User: What surface of the target does this binder cover?

Reply: It covers a patch of helices, loops and strands, with exposed nonpolar side chains and several acidic ones, on TsaE, a tRNA threonylcarbamoyladenosine biosynthesis protein from an Actinomycetales bacterium. The structures and binding effects here all come from computation, not experiment.

User: These are the sequences.

Target: MQIKSPEAMQALGKRIGAELKVGDVVALVGPLGAGKTELTKGIAAAFGIEEVTSPTFVIARSYRSNPPLIHMDAYRLLAGANPLFELEDLDLDAEKAITVIEWGGELVEKISNQYLEIQINRDSDIREVSIVGHGSRWQGFSI

Starting binder, with two helices: MSLEELRERSRELVERFIKVAQDYFRTAEEIIERLEERIGEGGEEVRELRREYRELRDDFIIAALQFLMRAAKIGRMFRRLIEKAEQ

This is the structural model for those sequences.
């Protein structure tokens, strides 16, 4: 599908967020500046969270929603100062939260066998978004 | 050394391990960048080196994330059980 503005990306994120349940994992795949954070803002808005920023200097952020929302950027592991302390402090329990992970698609396959993959391709100001469900949880899913 | 001091040492050891790995990747990236400048990004061997490096980096991220998440869980269990044992 084609997404023509940041506002449209957030609206898509909100529609996806409305379909998420406890324990769900969403993998955001795309180059820097593709709109992964804008999509995450939309997902978070579905849970009443209005202030989402990229975890630029940390590997993960946790938001107090029901269920809790975990936003991770796995590539921050190579730049973060204290990733173990950060993960300990967040008390991450993926089975009791919704997890949104920014990284290069195939990494999630090695960690989870059930996840929603969202690819955002950057051609210009227009983004091409594809959504693929992995595992029985996502069987027949469409937006 | 107390149980709490051992717990803190274990946490610091994990962070030192990650820091060393980060330093390796930063250094490896600089080497590759300088080789690309001097030999040219179009060189077959330089392109292959860049591909091999990316694969190694991504493999490390996956393994380290899994390790850190489990180490964090164990660390929280250490804290809870040490508090119980020292009542």
């Amino acid at each position: 599908m084609q997404i023509k503005s940041p506002e449209a990306m957030q609206a898509l994120g909100k529609r996806i967020g409305a379909e998420l349940k406890v324990g769900d994992v969403v993998a955001l795949v795309g180059p820097l500046g593709a709109g992964k954070t804008e999509l995450t803002k939309g997902i978070a808005a579905a849970f009443g969270i209005e202030e989402v920023t990229s975890p630029t200097f940390v590997i993960a952020r946790s938001y107090r929603s029901n269920p809790p929302l975990i936003h991770m950027d796995a590539y921050r592991l190579l730049a973060g100062a204290n990733p173990l302390f950060e993960l300990e402090d967040l008390d991450l329990d993926a089975e009791k939260a919704i997890t949104v992970i920014e990284w290069g698609g195939e990494l999630v396959e090695k960690i989870s066998n059930q996840y929603l993959e969202i690819q955002i391709n950057r051609d210009s100001d227009i983004r091409e978004v594809s959504i693929v469900g992995h595992g029985s949880r996502w069987q027949g899913f469409s937006i | 050394m107390s149980l709490e001091e051992l717990r803190e040492r274990s946490r610091e050891l994990v962070e030192r391990f990650i820091k060393v790995a980060q330093d390796y990747f930063r250094t490896a990236e600089e080497i590759i960048e300088r080789l690309e400048e001097r030999i040219g990004e179009g060189g077959e061997e330089v392109r292959e080196l860049r591909r091999e490096y990316r694969e190694l980096r991504d493999d490390f991220i996956i393994a380290a994330l899994q390790f850190l998440m489990r180490a964090a869980k164990i660390g929280r269990m250490f804290r809870r059980l040490i508090e119980k044992a020292e009542q």

If the binder takes I62A and Q66K, does binding suffer?

Reply: No, predicted binding improves greatly. Ala62 trades target Leu107 and Lys110 for Trp103 and Glu109. Lys66 keeps target Ile111 and adds a hydrogen bond to Lys110's backbone. The smaller alanine may let the helix settle closer, though either edit could be responsible. Both carry forward.

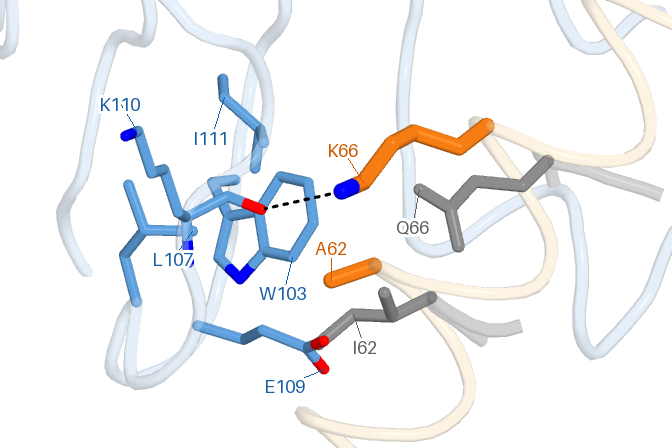
I62A and Q66K near target Trp103, Glu109 and Lys110, with old side chains gray, new ones orange and target residues blue. Only one of the repeated predictions is pictured each time, with dashes for its possible hydrogen bonds; the description keeps to bonds found in a majority of the models.

User: Is a variant with L65H and R79Y better or worse than the best design so far?

Reply: Far worse, by prediction. His65 keeps target Met72 but swaps Ile101 for Ile111, putting a polar ring among nonpolar groups. Tyr79 loses arginine's salt bridge to target Asp91. Either could hurt.

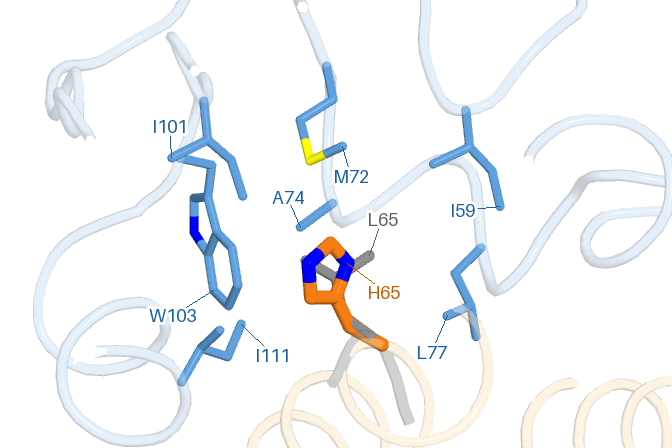
L65H beside target Met72, Ile101 and Ile111.

User: Where does L6K with E55R land?

Reply: Above the best design so far in predicted binding, so both carry forward. Neither new side chain holds a steady target contact, leaving the gain unexplained, although added positive charge might suit this acidic surface.

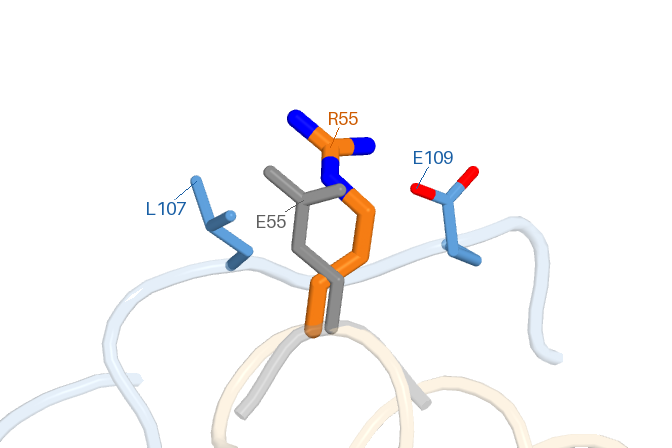
E55R with target Leu107 and Glu109.

User: What happens to affinity with R11P and F25L?

Reply: Predicted affinity falls sharply. Arg11 lies against target Leu84 and Phe85 and forms a salt bridge with Glu88, whereas proline only grazes the surface and may distort the first helix. Leu25 also loses phenylalanine's contact with target Leu78.

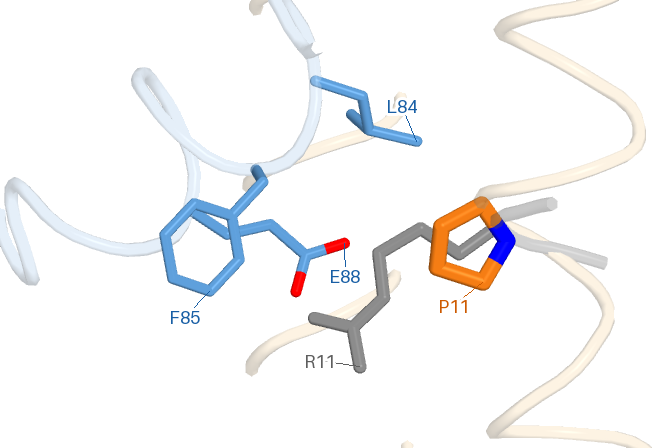
R11P near target Leu84, Phe85 and Glu88.

User: How do A64R and L68R change engagement?

Reply: They weaken modelled engagement greatly, and the binder has no reliable placement. Ala64 and Leu68 normally meet target Leu77, with Leu68 also touching Pro83 and Leu84. Long, charged arginines probably fit this greasy patch poorly.

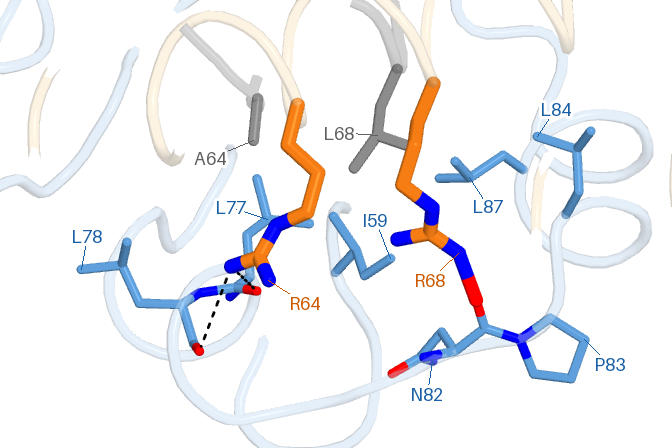
L68R and A64R around target Leu77, Pro83 and Leu84.

User: Would binding suffer with L65V and K84E?

Reply: No, it is predicted to hold about steady. Val65 keeps target Met72 and exchanges Ile101 for Ala74, suggesting that a smaller nonpolar residue suffices. Binder position 84 makes no lasting contact either way. Neither edit is kept.

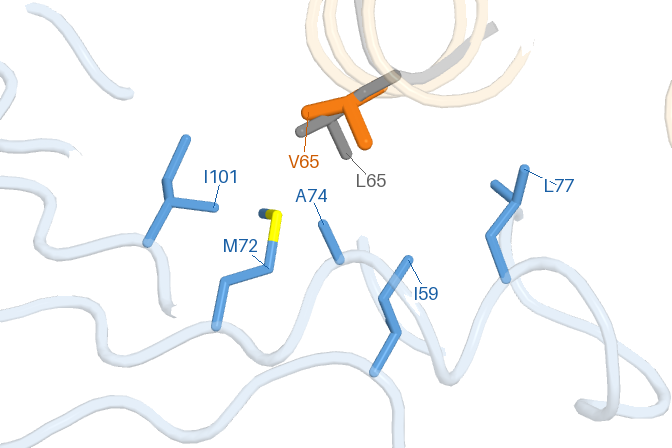
L65V with target Met72, Ala74 and Ile101.

User: Does V14K with I61L bind better or worse?

Reply: Far worse, as modelled. Lys14 gains a salt bridge to target Glu88 but gives up valine's nonpolar contact with Leu84. Leu61 retains target Leu78 and Trp103 while shifting from Ala74 and Tyr75 to Leu77 and Leu107. The new bridge apparently cannot offset the altered packing.

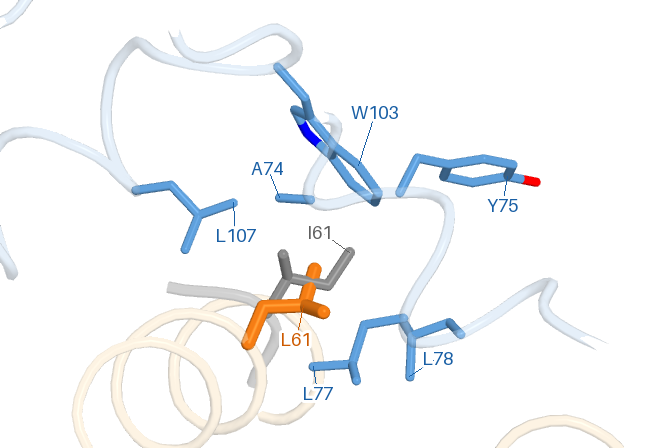
I61L among target Ala74, Tyr75, Leu78 and Trp103.

User: Where does the E15F and I61V variant land?

Reply: Below the best design so far, by prediction. Glu15 hydrogen-bonds to the backbone of target Leu84 and Phe85, which phenylalanine's side chain cannot do. The shorter Val61 also no longer reaches target Leu78.

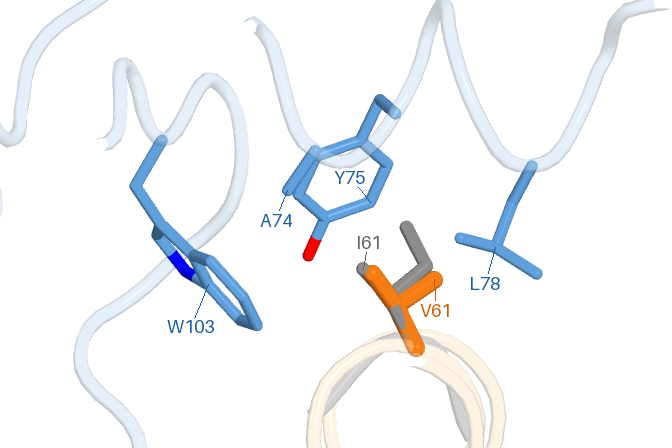
I61V near target Tyr75, Leu78 and Trp103.

User: What do A72D and R76H do to affinity?

Reply: Computed affinity drops steeply. Arg76 bonds to the backbone of target Leu87, Glu88 and Leu92 and pairs with Asp93; of these bonds, histidine keeps only the one to Glu88. Binder Asp72 gains a backbone bond to target Leu92 but brings negative charge into an acidic neighbourhood.

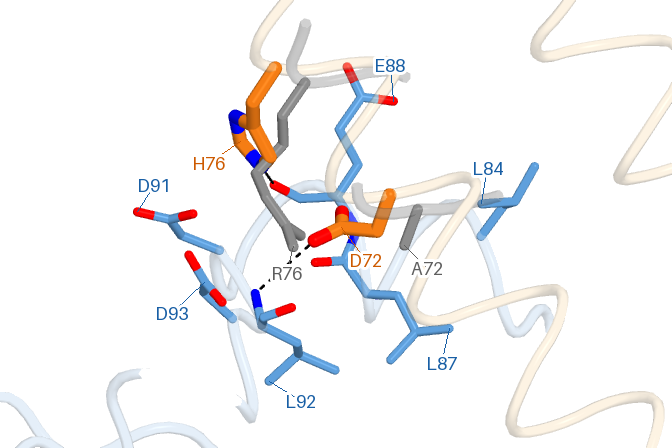
R76H and A72D near target Leu87, Glu88 and Asp93.

User: How does Q22T with M69L affect engagement?

Reply: Predicted engagement is essentially unchanged, and neither is kept. Thr22 loses glutamine's bonds to the backbone of target Leu77 and Gly80, while Leu69 keeps target Leu87 but loses Met72. Those contacts seem dispensable, perhaps because other binder residues close in on target Leu78.

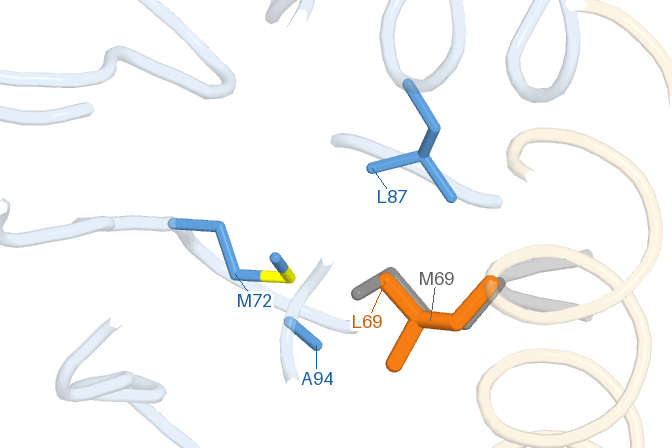
M69L beside target Met72 and Leu87.

User: Does binding suffer with A62E and K73M?

Reply: Yes, badly, in the prediction. Glu62 keeps target Trp103 and adds backbone bonds to Val108 and Glu109, but it is bulkier than alanine and sits near Glu109's negative charge. Met73 forfeits lysine's salt bridge to target Glu95. The two costs cannot be separated.

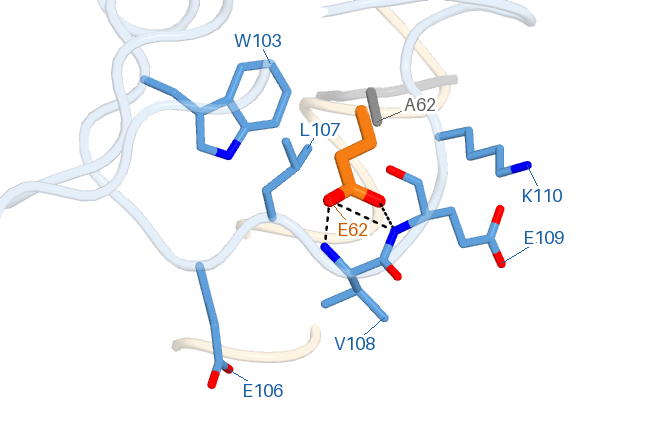
A62E with target Trp103, Val108 and Glu109.

User: Is I18R with F25I better or worse?

Reply: It is predicted to be far worse, with no dependable bound arrangement. Ile18 normally rests on target Pro83 and Phe25 on Leu78. Charge at a nonpolar contact may be the trouble, but the lost aromatic ring could contribute.

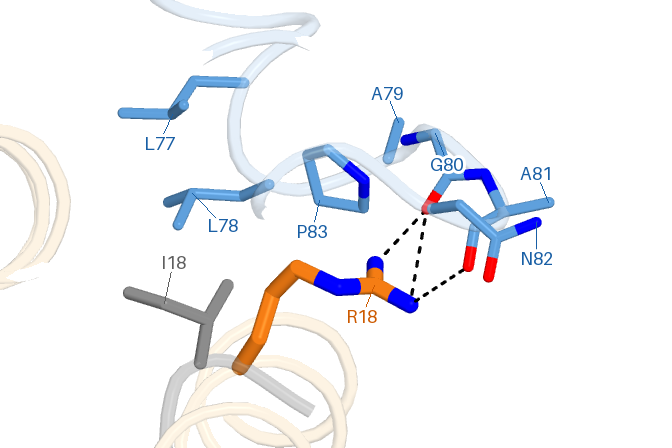
I18R near target Leu78 and Pro83.

User: Where do A64W and R76M land?

Reply: Far below the best design so far in predicted binding, and the complex is too uncertain to show contacts. Tryptophan may be too large for Ala64's spot against target Leu77, and methionine cannot reproduce Arg76's polar network.

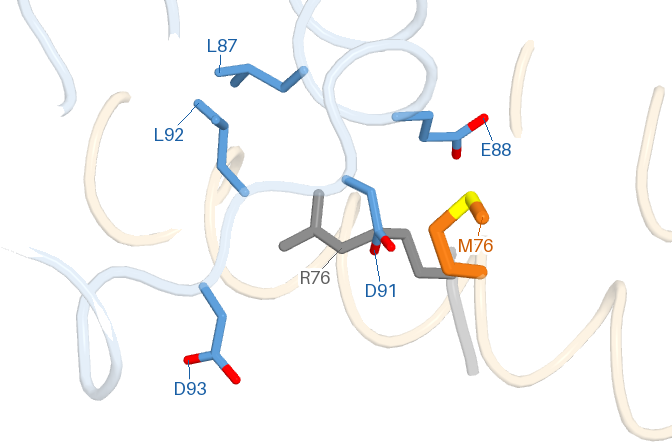
R76M with target Glu88, Asp91 and Asp93.

User: What happens to affinity with L68D and A72M?

Reply: Expected affinity plunges, and the binder finds no convincing position. Aspartate would place charge against target Leu77, Pro83 and Leu84, while methionine may crowd the space that binder Ala72 fills beside target Leu87 and Glu88.

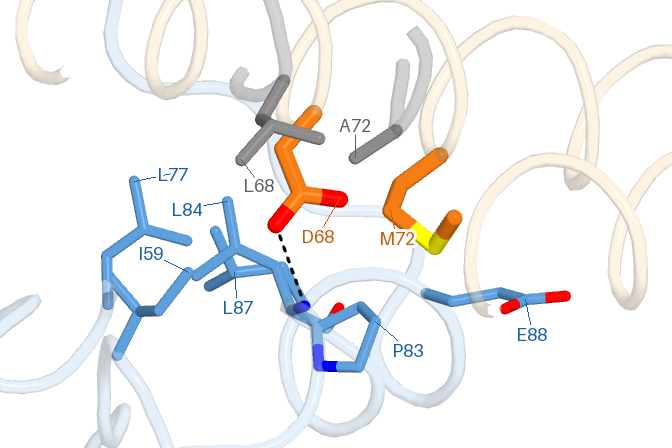
L68D and A72M near target Pro83, Leu84 and Leu87.

User: How do E15M and M69F change engagement?

Reply: They weaken it, as modelled. Met15 lies along target Asn82 through Phe85 but lacks glutamate's backbone bonds. Phe69 keeps target Met72 and Leu87 and adds Ala94. As with E15F, the missing hydrogen bonds are a plausible cause.

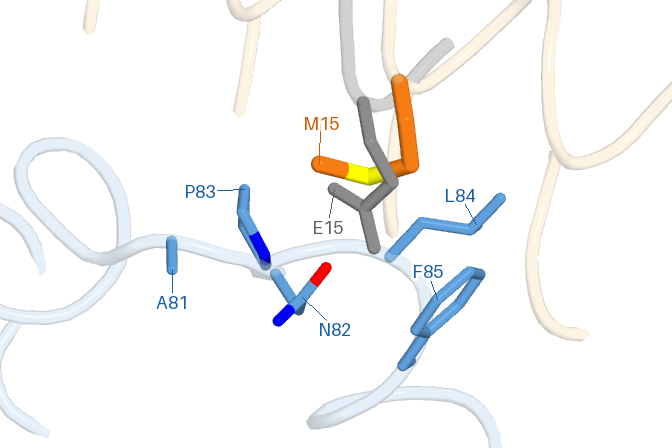
E15M beside target Asn82, Leu84 and Phe85.

User: Would binding suffer with D59E and A63E?

Reply: No, predicted binding improves, and both are kept. Asp59 and Ala63 have no steady target contact. Glu59 reaches target Glu109, yet both new glutamates sit near its like charge, so the contacts do not readily explain the gain.

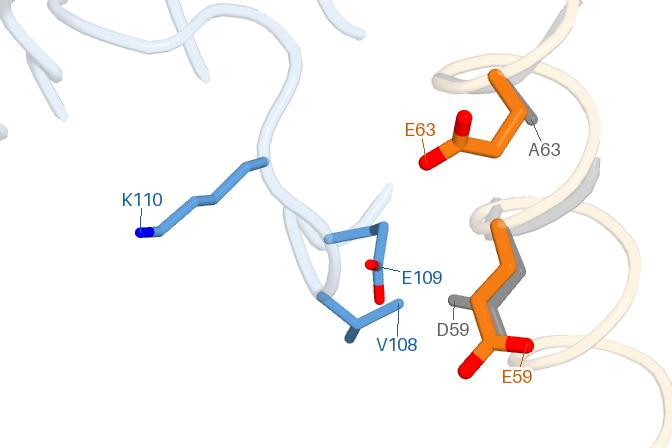
D59E and A63E near target Glu109.

User: Which design is best overall?

Reply: The one carrying L6K, E55R, D59E, I62A, A63E and Q66K. It has a confidently modelled interface and is predicted to bind far better than the start.

Its sequence: MSLEEKRERSRELVERFIKVAQDYFRTAEEIIERLEERIGEGGEEVRELRREYRRLRDEFIAEALKFLMRAAKIGRMFRRLIEKAEQ

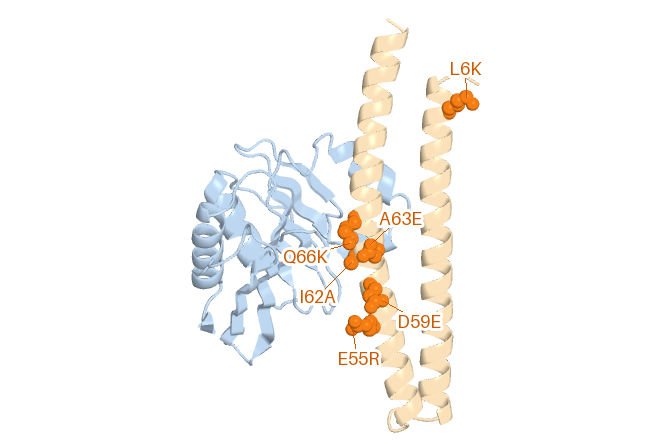
The final complex, with the target pale blue, the binder pale orange and side chains that differ from the start as orange spheres.

User: What does this target want from a binder?

Reply: Edits come in pairs, so individual preferences are inferences. The predictions favor a nonpolar centre: binder Val14, Ile18, Ile61, Leu65, Leu68 and Met69 covering target Met72, Leu78, Pro83, Leu84, Leu87 and Trp103. Valine at 65 and leucine at 69 appear tolerated. Small alanines suit binder positions 62, 64 and 72.

Around that centre, they favor binder Arg11, Lys73, Arg76 and Arg79 facing target Glu88, Glu95, Asp93 and Asp91, respectively. Binder Glu15 and Lys66 supply hydrogen bonds to the target's backbone, and glutamates are accommodated at 59 and 63.

The predictions disfavor charge at binder positions 14, 18 and 68, bulk at those small alanines, proline at 11, and losing the polar bonds of Glu15 or Arg76.